Q: The target is an HPr domain-containing protein from Halobacillus, with this sequence: MEVTRMEELSSYQLHLHQPLQTNQVMKLYKLVSKSNQNVYVHQNHLIADSGHLPKLMSFFLLMDINEPLVMIIDGEEVEQTFQEIESSWKDNIAEANCRRRYTDSIINSNSSIFV

The starting nanobody, numbered sequentially along the chain, is: QVQLVESGGGPVEAGGSLRLSCAASGRTDDVYRFAWFRQAPGKEREFLSVLRLRGGSTSIADSVKGRFTMSRDPAKITVYLQMNGLKPEDTAVYYCAARRFVPDPSSGKVLLKYDWGQGTQVTVSS

Backbone model:
Amino acid sequence: MEVTRMEELSSYQLHLHQPLQTNQVMKLYKLVSKSNQNVYVHQNHLIADSGHLPKLMSFFLLMDINEPLVMIIDGEEVEQTFQEIESSWKDNIAEANCRRRYTDSIINSNSSIFV
Amino acid sequence: QVQLVESGGGPVEAGGSLRLSCAASGRTDDVYRFAWFRQAPGKEREFLSVLRLRGGSTSIADSVKGRFTMSRDPAKITVYLQMNGLKPEDTAVYYCAARRFVPDPSSGKVLLKYDWGQGTQVTVSS
Repeated sequence: MEVTRMEELSSYQLHLHQPLQTNQVMKLYKLVSKSNQNVYVHQNHLIADSGHLPKLMSFFLLMDINEPLVMIIDGEEVEQTFQEIESSWKDNIAEANCRRRYTDSIINSNSSIFV
Repeated sequence: QVQLVESGGGPVEAGGSLRLSCAASGRTDDVYRFAWFRQAPGKEREFLSVLRLRGGSTSIADSVKGRFTMSRDPAKITVYLQMNGLKPEDTAVYYCAARRFVPDPSSGKVLLKYDWGQGTQVTVSS
């Protein structure tokens, strides 16, 4: 019997009522750097790989606090990772919800998809 | 953009082996995953395998599991497809693909987009 960990891609939407502090952004970077997960943050034209610190810091400096932030998490145990981030940012988050979840079969299809 | 160049295709006898290479250049630091697909005449492109750059894990489609293996050269931005036990039904154009997250300003969403190589022909004779 084969034991298989489920990989998935999930997209989350967050509204922040105040800007993140540097230590909160650093915690996201460190969490991603220790994992096999991909975590992207996105708003309008901006996108950053959370494992790339200069791009991540620039993202949070440039983002519009009045617009939603999208976080895309890919790998194993995606929901646990999101819960850790949400807990770290709890005082800054006004609202958070999961938008979409995708299985690997959908991700590996020959089509481009919106996430 | 990522430019992808496949090589290593050609004629091979049934039961034989072939190793395809895919050299990537351009904005390769934005690549989320690499994949191999194939397309036989008159058919849609068929997913074969994916390589995840974080962690280095691979997945192989059931139709070729046990015969095909995907790998990368850690010193280069090159991915490989090792094909063993080749059959005439494996005859197809084989494509390398890179997948990236691309913001779409008009919709405000993110597109998970493929960049494709030109393909390399594999022909398996009986």

A: All structures and outcomes here come from computational predictions of the complex and its interface, not from measurements.

Q: What does the first step, G55S/D104F/K113H, do?

A: The result is expected to be a much weaker binder than the start. In CDR2, Ser55 gains a hydrogen bond to the target's Asn36. In CDR3, Phe104 loses the contact aspartate had with target Phe114, while position 113 still only grazes target Ser112. The binder's Asp29 and Asp30 also lose their salt bridges to target Lys55. No single swap can be blamed.

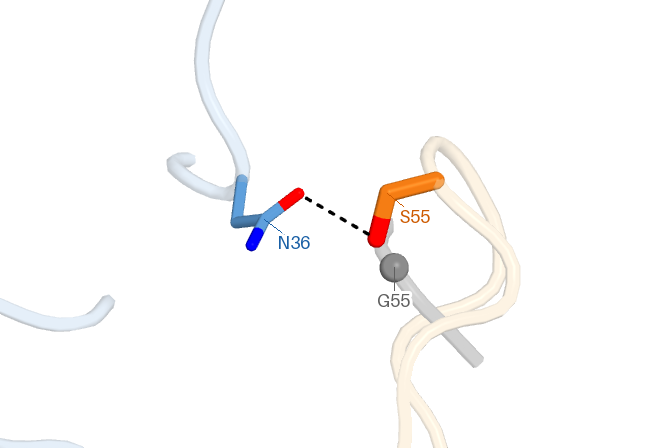
G55S beside target Asn36, with the old side chain gray, the new one orange and target residues blue. Throughout, dashed lines are the polar contacts of just the one model drawn; some don't hold up in repeat predictions, and the text doesn't count them.

Q: How does R52Y fare on the starting design?

A: It too is expected to be a much weaker binder. Arg52, in CDR2, forms salt bridges with the target's Glu7 and Asp104. Tyrosine lies against target Asn36 and Gly75 instead, and the pose shifts, breaking the bridges to target Lys55. A neutral ring probably cannot replace a positive charge facing acidic residues.

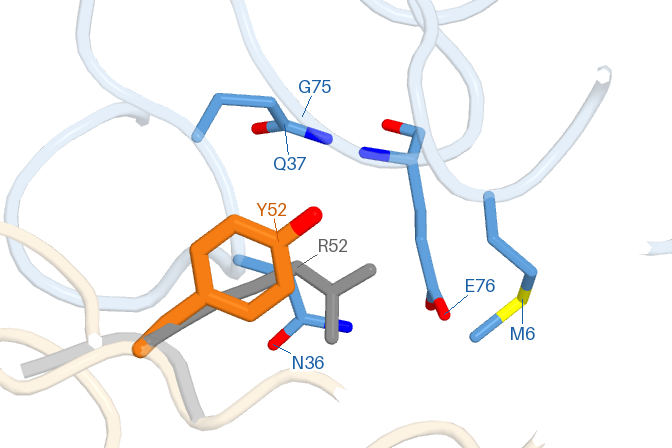
R52Y near target Asn36 and Gly75, with the old binder laid onto the new pose.

Q: What about D30G/S57L/P103I?

A: This combination is expected to be a weaker binder, so the start remains the current lead. Leu57 in CDR2 reaches target Asn36, and Ile103 in CDR3 adds target His42 to proline's contacts with His45 and Ile47. But Gly30 in CDR1 cannot pair with target Lys55, and the binder's Phe37 leaves target Ser109 and Asn110. These losses may outweigh the added packing.

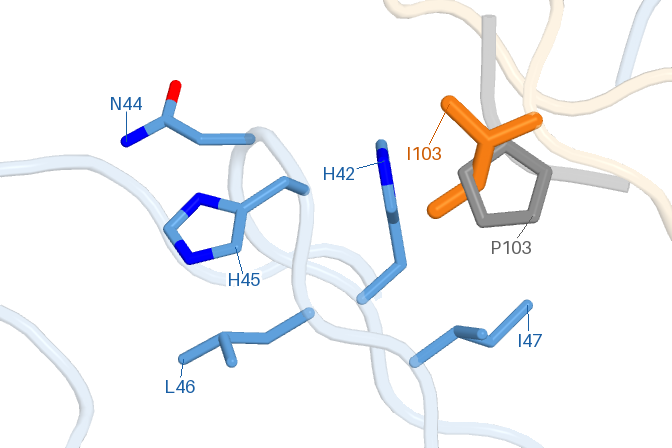
P103I beside target His42, His45 and Ile47.

Q: What happens with V110A?

A: The design is expected to be a stronger binder and becomes the current lead. In CDR3, valine touches the target's His42, Ile47, Ile72 and Val115. Alanine keeps the His42 contact and the backbone hydrogen bond to Val115, giving up the other packing. The contacts do not explain the gain, though a smaller side chain might let the loop settle more comfortably.

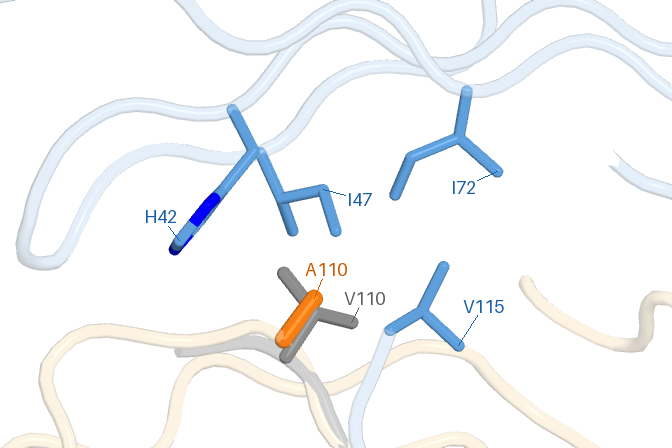
V110A among target His42, Ile47, Ile72 and Val115.

Q: With Ala110 in place, what does R54Q do?

A: A much weaker binder is expected. Arg54, in CDR2, hydrogen-bonds to the backbone of target Val32 and Gln37 and lies along Asn36 and Asn38. The shorter, neutral glutamine keeps the Val32 bond but loses the one to Gln37, along with the Asn36 contact. Arginine's reach and multiple donors seem to suit this loop's backbone carbonyls.

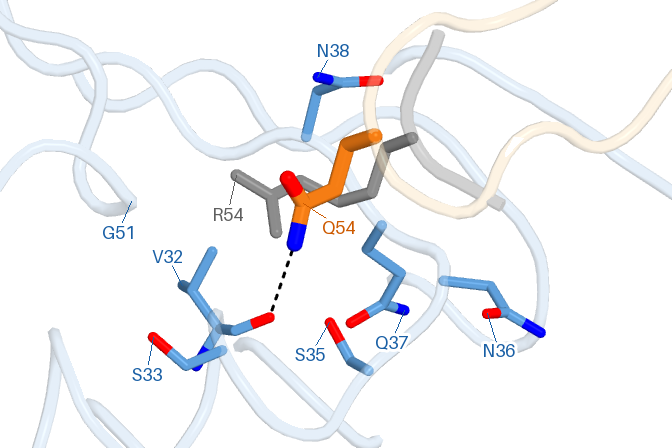
R54Q beside target Val32, Asn36, Gln37 and Asn38.

Q: And D29G/F101N/L111R?

A: That design is expected to be a much weaker binder than the current lead. In CDR3, Phe101 rests among the target's Leu9, Tyr40, Ile47 and Ile72, and Leu111 against Ser112 and Phe114. Their polar replacements hardly reach the target. Gly29 in CDR1 also gives up the salt bridge to target Lys55. Lost hydrophobic packing is a plausible cause, but the swaps cannot be separated.

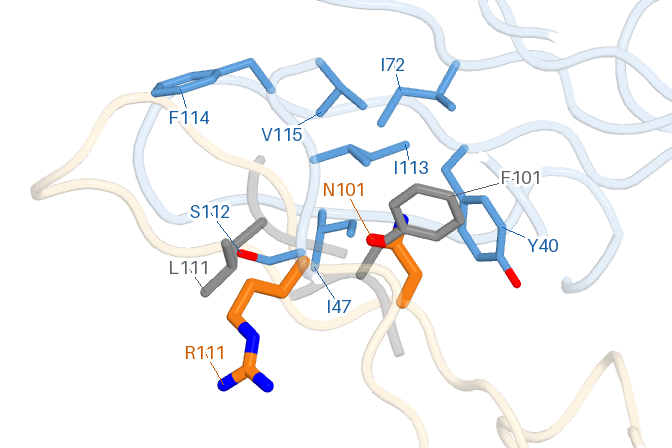
F101N and L111R near target Tyr40, Ile47, Ile72, Ser112 and Phe114.

Q: Where does R33I leave the design?

A: It is expected to be a weaker binder. Arg33, in CDR1, bridges to the target's Asp74 and Asp104 and hydrogen-bonds to Asn108. Isoleucine can do none of this and only brushes target Glu7 and Asp74, and the pose shifts. This acidic surface appears to prefer a positive partner.

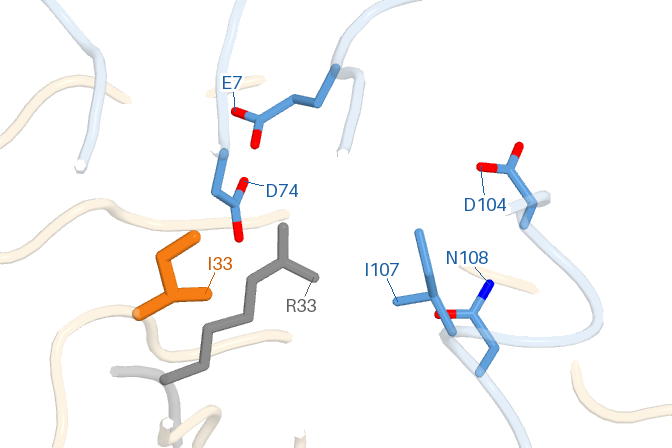
R33I near target Glu7, Asp74, Asp104 and Asn108.

Q: What is the effect of D30N?

A: The variant is expected to be a much weaker binder. Asparagine is close to aspartate in shape but uncharged, so CDR1 loses this salt bridge to the target's Lys55, leaving only a glancing contact with target Tyr40. The charge probably matters in this pose, consistent with the earlier step containing D30G.

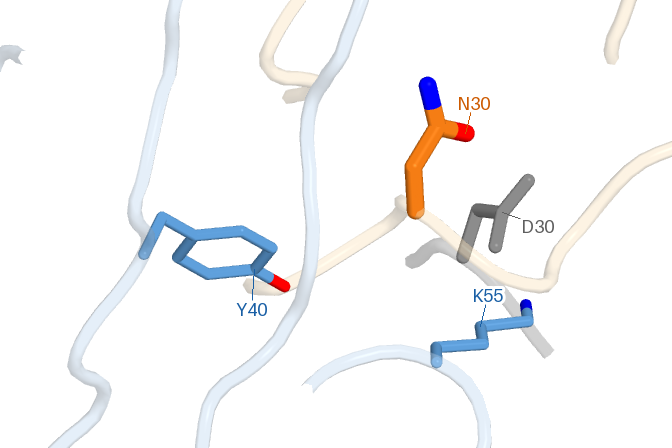
D30N with target Tyr40 and Lys55.

Q: How does Y114I compare with the current lead?

A: It is expected to be a stronger binder and takes over as the current lead. Tyr114, late in CDR3, lies along target Ser109 to Ser111 and hydrogen-bonds to the Ser109 backbone. Isoleucine instead nestles against the target's Ile107 and Ile113 and forms a backbone-to-backbone hydrogen bond with Ser111. A branched hydrophobic residue may fit better along this strand.

The pose also shifts. The binder's Arg52 gains hydrogen bonds to target Asn36 and Asn38, while its Asp30 loses the bridge to target Lys55, so that bridge seems dispensable in the new arrangement.

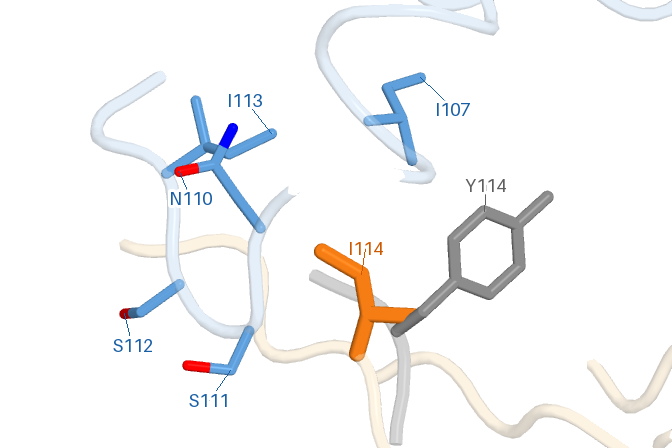
Y114I beside target Ile107, Ser111 and Ile113, with the old binder laid onto the new pose.

Q: On the design with Ala110 and Ile114, what comes of D30S/R52L/S107G?

A: Here a much weaker binder is expected. Arg52 now has salt bridges to the target's Glu7 and Asp74 and hydrogen bonds to Asn38 and the backbone of Asn36 and Asp74. Leucine merely rests against Asn36. Position 30 stays marginal, and Gly107 in CDR3 loses serine's contact with target Phe114. Given R52Y, the missing arginine is the likeliest cause, though it is not isolated here.

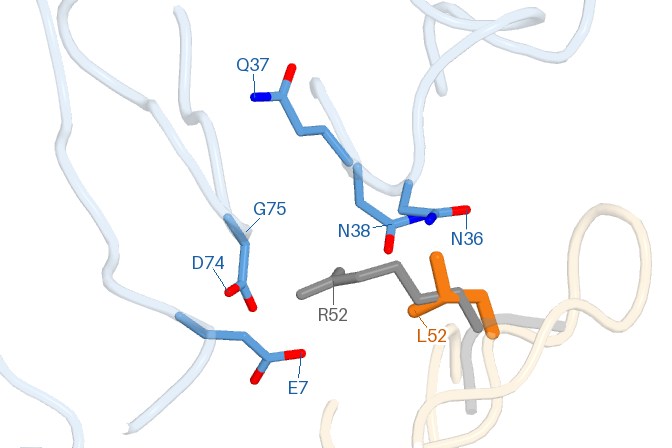
R52L among target Glu7, Asn36, Asn38 and Asp74.

Q: What does Y32Q do?

A: It is expected to be a much weaker binder. Tyr32, in CDR1, lays its ring against the target's Asn38, Tyr40 and Asp74 and hydrogen-bonds to Asp74. Glutamine keeps a bond to Asp74 but loses the packing, and several hydrogen bonds from the binder's Arg52 disappear. The polar bond alone appears insufficient.

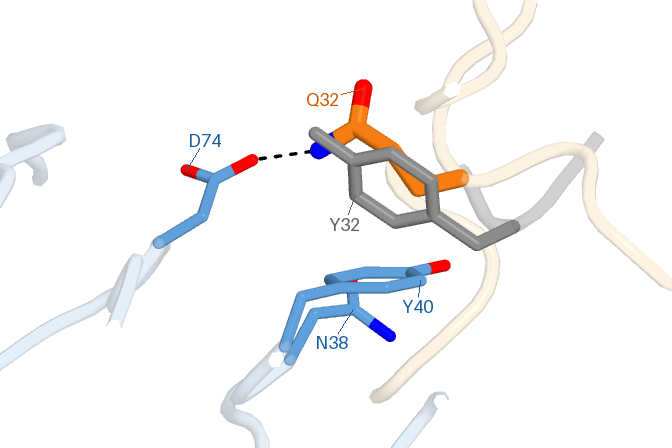
Y32Q beside target Asn38, Tyr40 and Asp74.

Q: And F101L on its own?

A: This swap is expected to give a weaker binder. Leucine keeps contact with the target's Tyr40 and Ile72 and picks up Ile47, but no longer reaches Leu9 or Val115. The binder's Arg52 also loses its bonds to target Asn36 and Asn38. Hydrophobic character alone seems not to guarantee a good fit here.

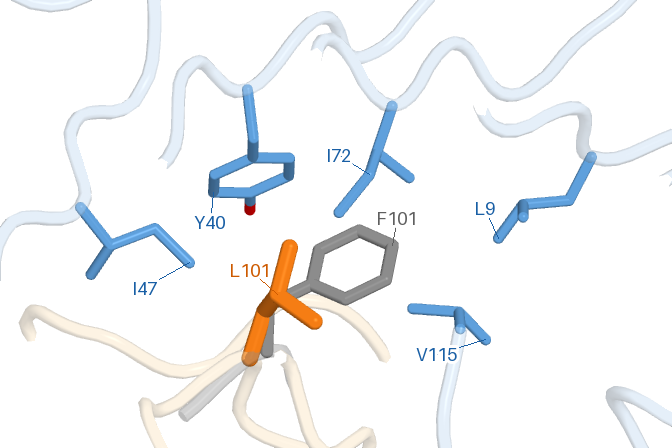
F101L among target Leu9, Tyr40, Ile47, Ile72 and Val115.

Q: How does R52S/P103Y/K113L turn out?

A: Compared with the current lead, it is expected to be a weaker binder. Ser52 retains only the hydrogen bond to target Asn38. Tyr103 trades target Ile47 for Asn44 while keeping His45, and Leu113 settles against target Ser112. The binder's Arg33 takes over the hydrogen bonds to target Asn36 and Asp74, which may cushion the loss of Arg52.

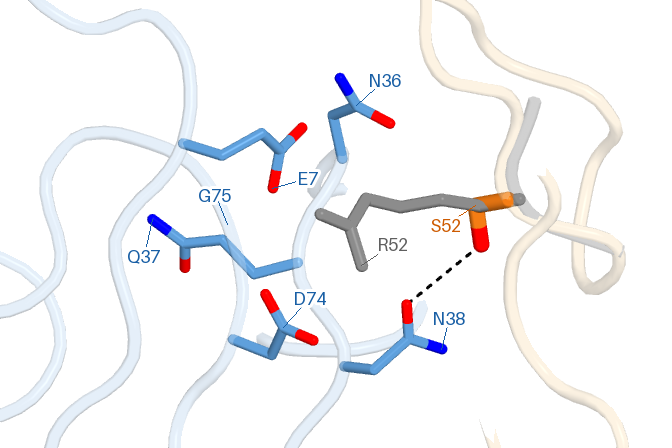
R52S among target Glu7, Asn36, Asn38 and Asp74.

Q: What about F101I/S107D/L111W?

A: The combination is expected to be a stronger binder, and all three CDR3 swaps enter the current lead. Trp111 spreads across the target's Ser112, Ile113 and Phe114, where leucine touches only Phe114. Ile101 holds target Tyr40 and Ile72 but gives up Leu9 and Val115, and Asp107 loses serine's contact with target Phe114. Meanwhile the binder's Leu112 gains target Leu9 and Ile113, and its Arg33 exchanges target Asp74 for Asp104. Broader packing along the strand could explain the gain, but no swap can be credited alone.

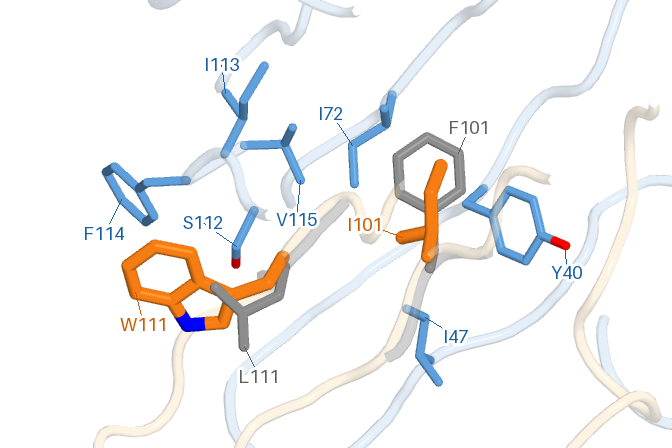
F101I and L111W near target Tyr40, Ile72, Ser112, Ile113 and Phe114.

Q: What does Y32L do to that design?

A: It is expected to be a much weaker binder. Leucine still touches the target's Asn38 and Tyr40 but loses both the packing and the hydrogen bond with Asp74. The binder's Arg52 again loses bonds to target Asn36 and Asn38. Together with Y32Q, this suggests the site needs both tyrosine's ring and its hydroxyl.

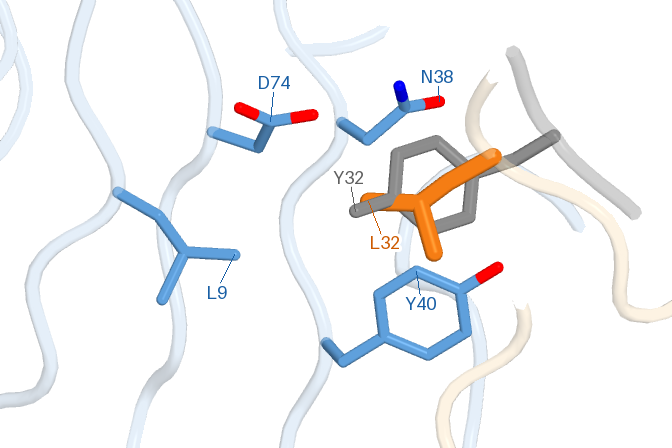
Y32L beside target Asn38, Tyr40 and Asp74.

Q: And R52L/G108L/W111M?

A: The expectation is a much weaker binder, and the current lead stays. Leu52 again replaces arginine's salt bridges and hydrogen bonds with simple contact to target Asn36. In CDR3, Leu108 finds no lasting partner, and Met111 leaves the target's Ser112 to Phe114 for Ile72. The pose shifts. Disturbing both the charged patch and the strand probably contributes, in unknown shares.

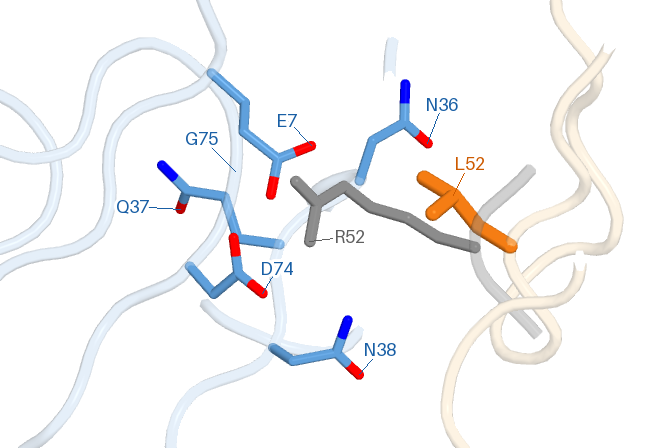
R52L near target Glu7, Asn36, Asn38 and Asp74.

Q: Which design is best overall?

A: The one carrying F101I/S107D/V110A/L111W/Y114I. It is expected to be a much stronger binder than the start, and its interface is predicted with confidence. Its sequence is: QVQLVESGGGPVEAGGSLRLSCAASGRTDDVYRFAWFRQAPGKEREFLSVLRLRGGSTSIADSVKGRFTMSRDPAKITVYLQMNGLKPEDTAVYYCAARRIVPDPSDGKAWLKIDWGQGTQVTVSS

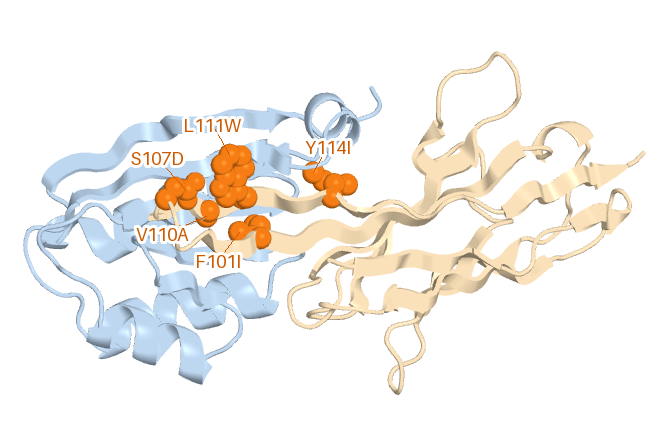
The whole final complex, with the target pale blue, the binder pale orange and side chains that differ from the start as orange spheres.

Q: What does this target want from a binder?

A: The predictions favor positive charge facing the target's Glu7, Asp74 and Asp104, supplied by the binder's Arg33, Arg52 and Arg99. They also favor arginine at binder position 54, which ends up paired with target Asp49, and tyrosine at 32, lying against target Asn38 and Tyr40 while bonding to Asp74.

In CDR3, they favor backbone pairing of positions 110, 112 and 114 with the target's Val115, Ile113 and Ser111. The preferred binder side chains are small at 110 and aliphatic at 112 and 114, near target Ile107. Trp111 over target Phe114 and Ile101 against target Tyr40 and Ile72 are supported only as a group with Asp107.

They argue against replacing Arg33, Arg52, Arg54 or Tyr32 and, less certainly, against polar residues at binder positions 101 and 111. The binder's Asp30 appears to matter while the pose lets it reach target Lys55.